Side-chain replacements in a minibinder against a bacterial HIT family protein

The target is a bacterial HIT family protein: MDMKDHSKECIFCALQHSPHMVRENATCYAIRDKYAVTEGHLLIIPKRHTEDYFSLTQAEKRDADALLRELRDELASADASISGFNVGVNCGEDAGQTIFHAHIHLIPRRKGDTPDPRGGVRGVIPHRMAYPSPPLTKNTVI

The starting minibinder is: MERKSLAEIAEEVRKEAEEKGLKDPEDALIIGEIFLRKMVKNGMKLSADQVHYFLMFQFPGMELYPEEFKKLYEKVIKENQ

Here is the predicted structure of the unmutated complex.
């Protein structure tokens, strides 16, 4: 009752019908993120109104994975500057979820798009993204 | 009883914009206001950021600046208390 009552005003319920939708399969669709982190940033979204990643059905997980792989390959094939990807989800308000309809981020990465990419998704807590590196062993030997 | 969905409202706004000849980037706030008033009429409680994001996707040729839109949003919400 609760989540269904809000589907008429859900942005991601509405965007599956947009002519600007990028791709779909049986249970999921993909769009470009209008607030892209990098060029080519896509969102993969279940057609069914459901709150977060953990509420996806097995069929939805398979379909989302299929879109992720297909679109990753298309992005990489179309743009040789793409040299990596981040895949991520925000589940819950305190993890930064602002629209409570599950959506998976596919973010292309390129050499130099950040000064130091080391740590990757640890950057969800920006000041804890980096982790200690041990000293070089030849410098620490007595 | 027959409350419209966001998709239905977006289509109505697109048709109204066409009928009124609102096709230039400068018309973005006019289109945004039409959308906001229909949203409020249908009892929807989307935030300014959510509405801005949706409009930027549905009307990709428009120049809808976030700060201008937020002022418009607050005006419309206040008027329809």
């Amino acid at each position: 009752m609760d989540m269904k009552d809000h589907s008429k005003e859900c942005i991601f319920c509405a965007l599956q019908h947009s002519p600007h939708m990028v791709r779909e399969n049986a249970t999921c669709y993909a769009i470009r993120d209008k607030y892209a982190v990098t060029e080519g940033h896509l969102l993969i979204i279940p057609k069914r109104h459901t709150e977060d990643y953990f509420s996806l059905t097995q069929a939805e997980k398979r379909d989302a994975d299929a879109l992720l792989r297909e679109l990753r390959d298309e992005l990489a094939s179309a743009d040789a500057s793409i040299s990596g990807f981040n895949v991520g989800v925000n589940c819950g308000e305190d993890a930064g979820q602002t629209i409570f309809h599950a959506h998976i981020h596919l973010i292309p990465r390129r050499k130099g798009d950040t000064p130091d990419p080391r740590g990757g998704v640890r950057g969800v807590i920006p000041h804890r993204m980096a982790y200690p590196s041990p000293p070089l062993t030849k410098n620490t030997v007595i | 009883m027959e409350r419209k969905s966001l998709a239905e409202i977006a289509e109505e706004v697109r048709k109204e914009a066409e009928e009124k000849g609102l096709k230039d980037p400068e018309d973005a706030l006019i289109i945004g206001e039409i959308f906001l008033r229909k949203m409020v009429k249908n009892g929807m409680k989307l935030s300014a950021d959510q509405v801005h994001y949706f409009l930027m996707f549905q009307f990709p040729g428009m120049e809808l600046y976030p700060e201008e839109f937020k002022k418009l949003y607050e005006k419309v919400i206040k008027e329809n208390q």

All structures and changes in binding described here are computed predictions, and none has been measured.

Q: With the starting design as the reference, do the binder replacements L6M and F54L leave predicted affinity intact?

A: No, predicted affinity drops, and the reference stays. L6, in the binder's first helix, and F54, in its third, both rest against target I11 and A14, with F54 also reaching target L15. The variant cannot be placed reliably, so a poorer fit to this hydrophobic patch is only an inference.

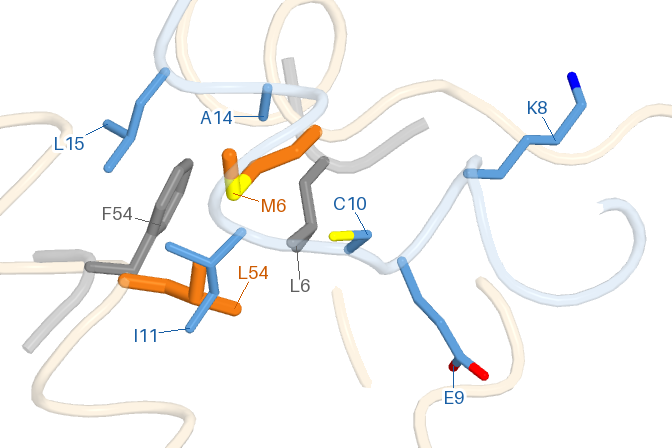
L6M and F54L laid onto the earlier design's pose, with old side chains gray, new ones orange, and target K8, E9, I11, A14 and L15 blue. Throughout, dashed lines are the polar contacts of just the one model drawn; the description keeps to bonds found in a majority of the models.

Q: Is the design with L46V and M56L predicted to bind more strongly?

A: Yes, it appears to, and it becomes the reference. In a binder loop, V46 settles against target E9, which leucine only grazed. In the third helix, L56 lies against target K34 as methionine did. Nearby, binder Y53 gains a hydrogen bond to the K34 backbone, and binder F57 trades target S18 and H20 for R32. Either replacement could account for the gain.

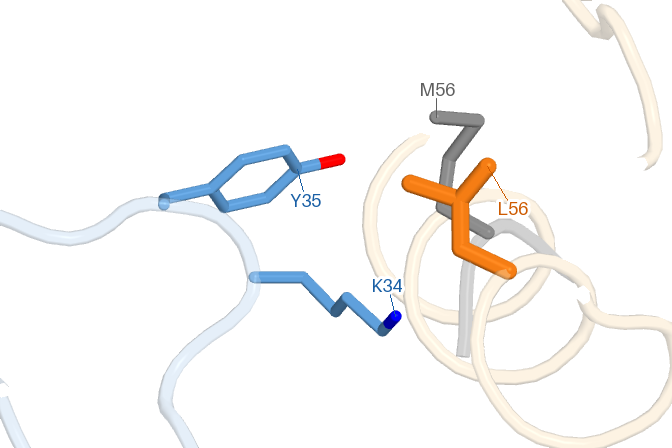
M56L beside target K34 and Y35.

Q: What effect do Q50V and L56R have on computed affinity?

A: It decreases sharply, and neither is kept. In the reference, Q50 of the third helix touches target I11 and I99. A shorter, branched valine may fail to span that gap, while arginine would bring positive charge near target K34. Without a dependable model of this complex, both ideas remain tentative.

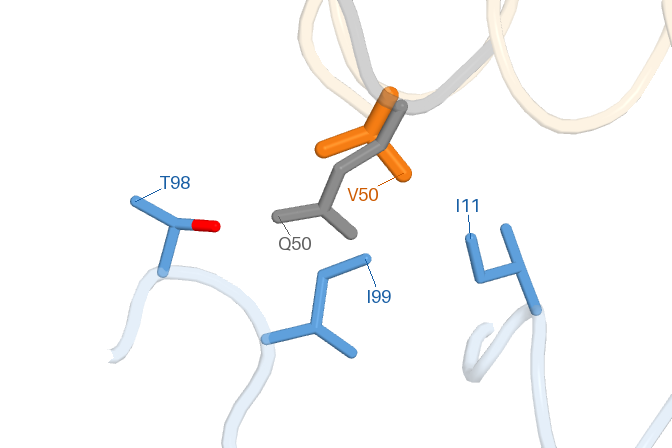
Q50V with target I11, T98 and I99.

Q: Would Q50M with F57N be expected to mature affinity?

A: No, the pair erodes predicted affinity, and the reference stands. The F57 ring, on the binder's third helix, lies among target L15, I31, R32 and K34. A small, polar asparagine would probably cover that surface poorly. However, the variant's placement is uncertain, and the loss of glutamine may matter too.

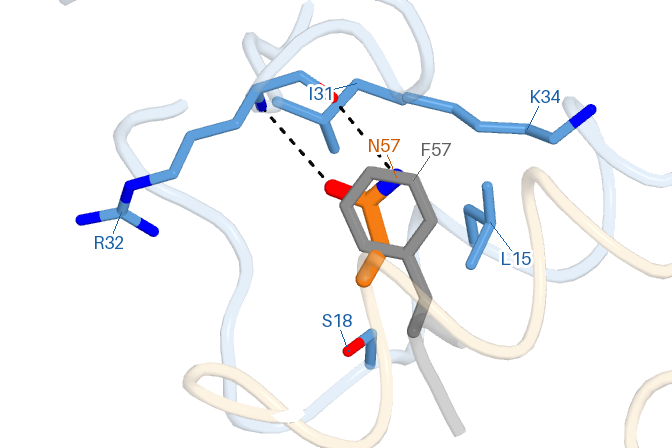
F57N among target L15, I31, R32 and K34.

Q: Do F57Y and P66A leave modelled affinity unchanged?

A: No, it increases by a large margin, and this design is the new reference. Y57 keeps the ring contacts with target L15, I31 and K34 and adds hydrogen bonds to the backbone of target R32 and K34. Its own backbone bonds to target H20. Binder Y53 also reaches target F12, and binder L56 reaches target Y35.

Position 66, in the binder's fourth helix, makes no lasting target contact before or after. Tyrosine is therefore the likelier cause, since its hydroxyl can satisfy backbone polar groups beside a hydrophobic surface.

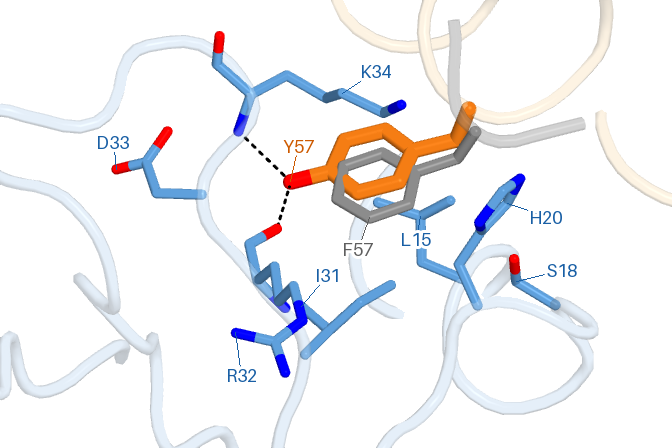
F57Y among target L15, H20, I31, R32 and K34.

Q: Is the design with E2L and L56R predicted to bind more tightly?

A: No, it appears to bind more weakly and is set aside. Near the binder's amino terminus, E2 forms a salt bridge with target K8, whereas leucine finds no stable partner. R56 still lies along target K34 and Y35 and hydrogen bonds to both. The lost salt bridge, or like charges meeting at K34, may outweigh those bonds.

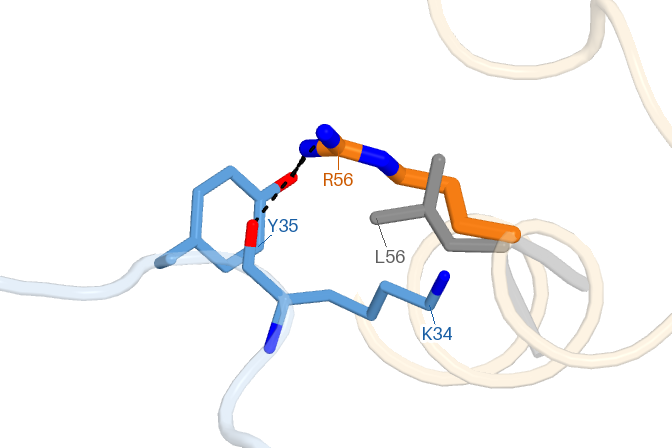
L56R next to target K34 and Y35.

Q: How do K4L and V46L affect predicted affinity?

A: It increases, and both enter the reference. The restored L46 contacts target I11, where valine contacted E9, plausibly a better match for a nonpolar side chain. Binder Q50 shifts from target I99 to I11, although binder R3 loses a salt bridge to E9. Binder loop position 4 only brushes target K8 either way, but removing its lysine might ease repulsion.

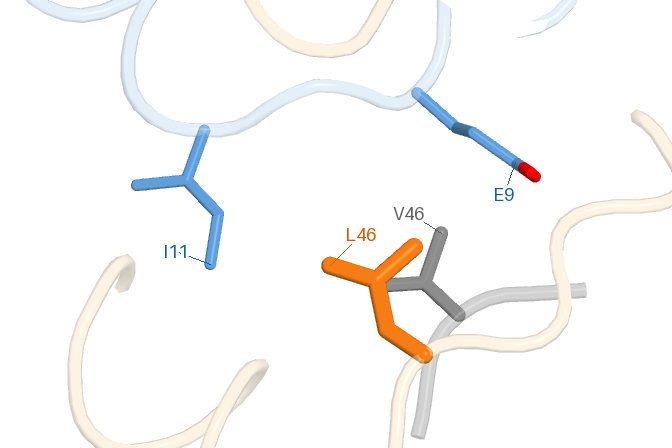
V46L with target E9 and I11.

Q: Would L4K with Y57F count as affinity maturation in the predictions?

A: No, computed affinity erodes, so L4 and Y57 remain. Phenylalanine preserves the contacts with target L15, I31 and K34 but loses the hydrogen bonds to the R32 and K34 backbone. This supports a role for the tyrosine hydroxyl, although the lysine returning near target K8 may share responsibility.

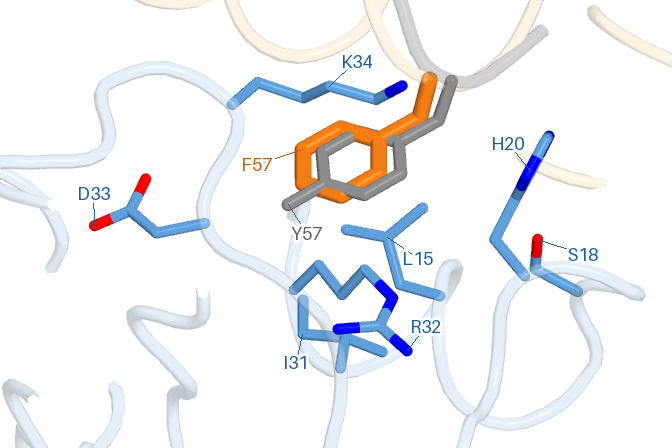
Y57F among target L15, I31, R32 and K34.

Q: Does predicted affinity stay intact with L46M and L56E?

A: No, it drops steeply, and the reference is unchanged. M46 still meets target I11. E56 stays against target K34 but loses Y35, and binder H52 loses its hydrogen bond to that tyrosine. No salt bridge appears despite the opposite charges, suggesting that nonpolar coverage of the lysine's carbon chain and the neighbouring ring matters more here.

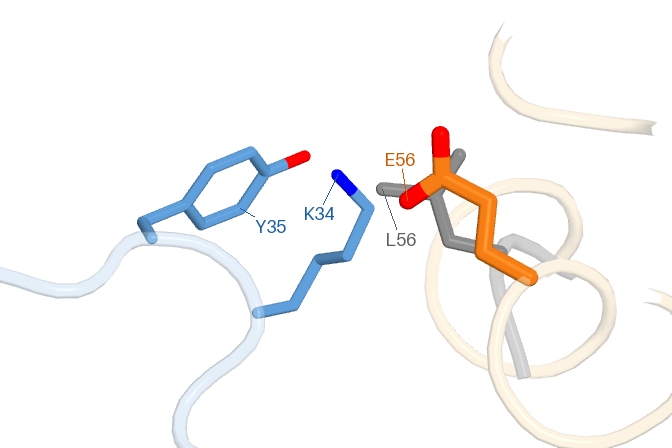
L56E beside target K34 and Y35.

Q: Is the design with R3Q and M44N expected to bind more strongly?

A: No, it appears weaker, and both loop replacements are dropped. Q3 retains the backbone hydrogen bond to target K8, but N44 only skims K8 and E9, where methionine rested firmly on E9. The looser contact may explain the decline, as may removing arginine's charge near an acidic target residue.

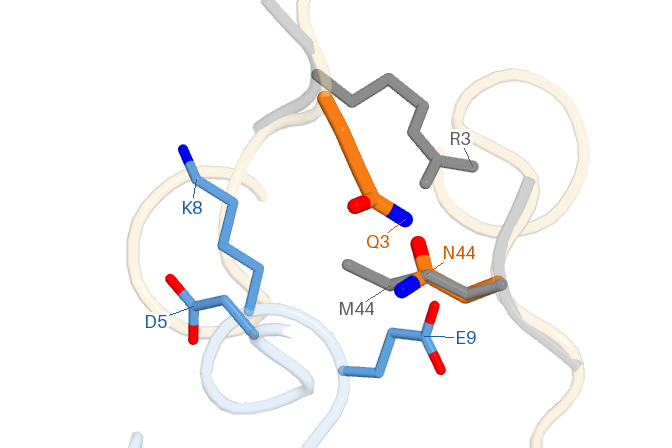
R3Q and M44N with target D5, K8 and E9.

Q: What do E2S and A7I do to computed affinity?

A: They have no discernible effect, so the reference holds. In this reference, binder E2 already lacks a persistent target contact, and serine adds none. In the first helix, A7 sits against target A14, while the larger isoleucine only grazes it. Extra hydrophobic bulk apparently offers little here.

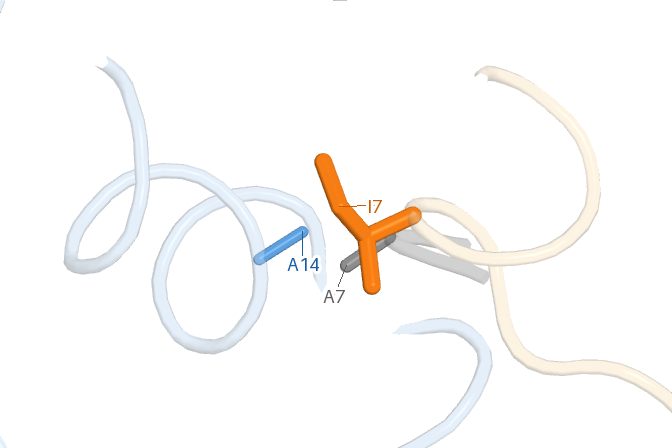
A7I beside target A14.

Q: Would L4W with L56S be predicted to mature affinity?

A: No, modelled affinity erodes, and neither is carried forward. W4 finds no regular contact with the target. S56 touches target K34 and bonds to it through the binder backbone, but no longer reaches target Y35. Serine may simply be too short, and a new salt bridge from binder E63 to K34 does not rescue the design.

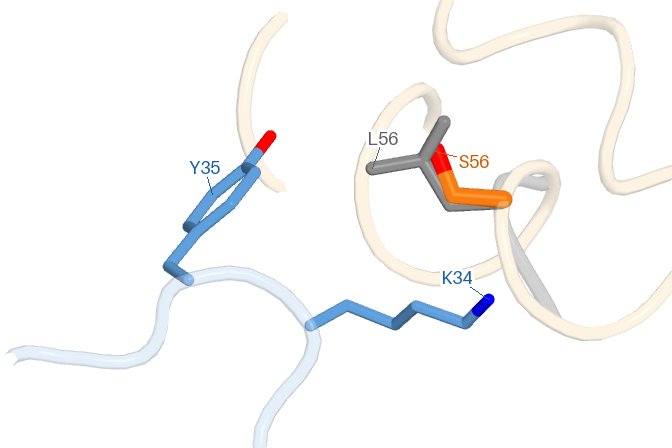
L56S with target K34 and Y35.

Q: Do L56Q and Y57I leave computed affinity intact?

A: No, it falls a long way, and the reference stays. Q56 exchanges leucine's nonpolar contact with target Y35 for a hydrogen bond. I57 keeps target L15 and K34 but loses I31, along with the hydrogen bonds to H20, R32 and K34. Binder L46 and Q50 also leave target I11. Hydrophobicity alone seems a poor substitute for tyrosine's reach and hydroxyl.

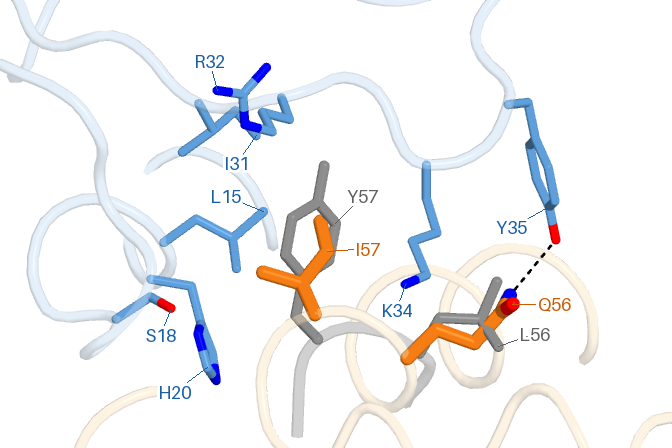
Y57I and L56Q among target L15, H20, I31, R32, K34 and Y35.

Q: Is the design with Y53M and Y57L predicted to bind more strongly?

A: No, it appears far weaker and is not kept. Binder Y53 spans target I11, F12, D33, K34, Y35 and I99 and hydrogen bonds to D33. Methionine retains only I11, F12 and Y35. L57 loses target I31 and tyrosine's hydrogen bonds, its backbone bonding to target S18 instead. Both sites probably suit a ring with a polar tip, though their contributions cannot be separated.

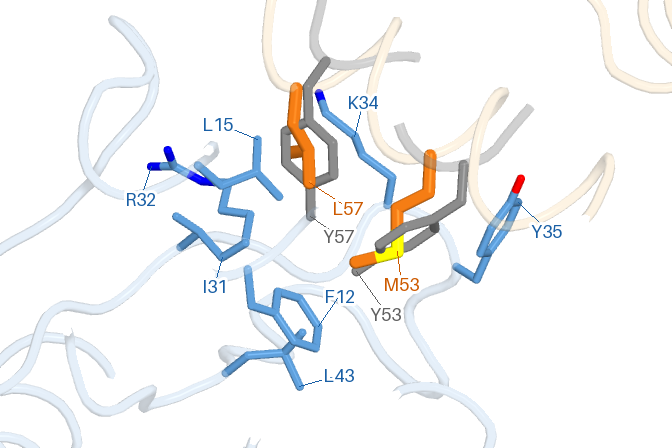
Y57L and Y53M among target F12, L15, I31, R32, K34 and Y35.

Q: How does predicted affinity respond to K45M and L46V?

A: It decreases, leaving the reference in place. Binder loop position 45 has only a glancing contact with target E9 in either form. V46 swaps target I11 for E9, binder Q50 also leaves I11, and binder Y53 loses some packing against target D33 and I99. Leucine thus seems preferable at 46, which suggests that the earlier gain with L46V owed more to its partner, M56L.

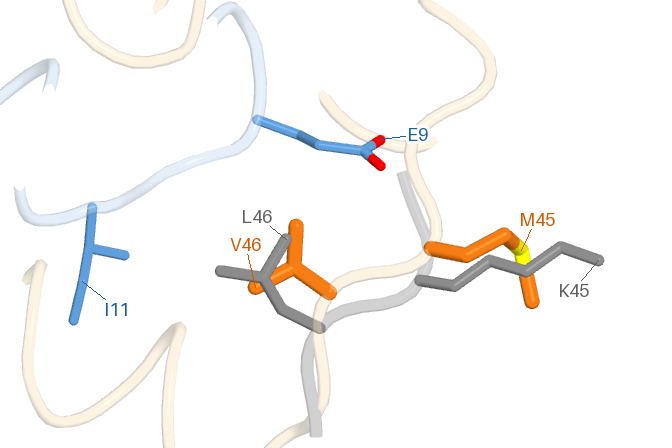
L46V and K45M with target E9 and I11.

Q: Would L6Y with Q50Y be an affinity-maturing change in the predictions?

A: No, it erodes computed affinity severely and is discarded. In the reference, binder L6 fits against target E9 and I11 while its backbone bonds to that of K8. Binder Q50 touches I11 and bonds to the target backbone at T98. Bulky rings might crowd these sites, but no trustworthy bound arrangement emerges to confirm it.

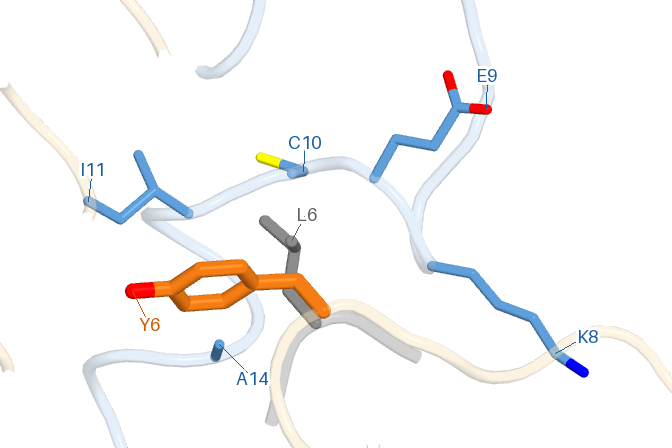
L6Y among target K8, E9, C10, I11 and A14.

The best design overall carries K4L, M56L, F57Y and P66A, with position 46 back at its original leucine. Its interface is modelled with confidence, and it is predicted to bind far better than the starting design.

Its sequence is: MERLSLAEIAEEVRKEAEEKGLKDPEDALIIGEIFLRKMVKNGMKLSADQVHYFLLYQFPGMELYAEEFKKLYEKVIKENQ

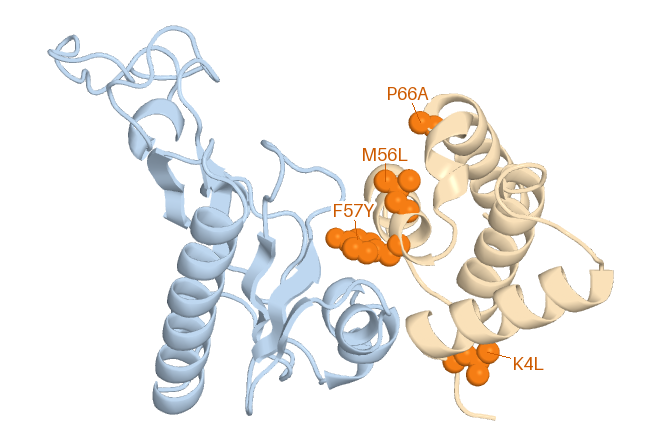
The whole final complex, with the target pale blue, the binder pale orange and side chains that differ from the start as orange spheres.

The predictions favor a binder whose third helix carries most of the interface. Tyrosines at binder positions 53 and 57 combine broad ring contacts with hydrogen bonds, the former to target D33 and the latter to the target backbone at R32 and K34. Leucine at 56 covers target K34 and Y35, while binder H52 bonds to Y35. Around target I11, the favored binder residues are the nonpolar L6, L46 and F54, together with Q50, whose amide can reach the target backbone at T98. At the edge, binder R3 and L6 hold target K8 through their backbones, and binder M44 rests on target E9.

Because the replacements come in pairs, the cautions for single positions are inferences. The predictions disfavor charged or polar side chains at binder position 56, non-aromatic ones at 53 and 57, a short polar one at 44, and changes in size or shape among the binder residues surrounding target I11.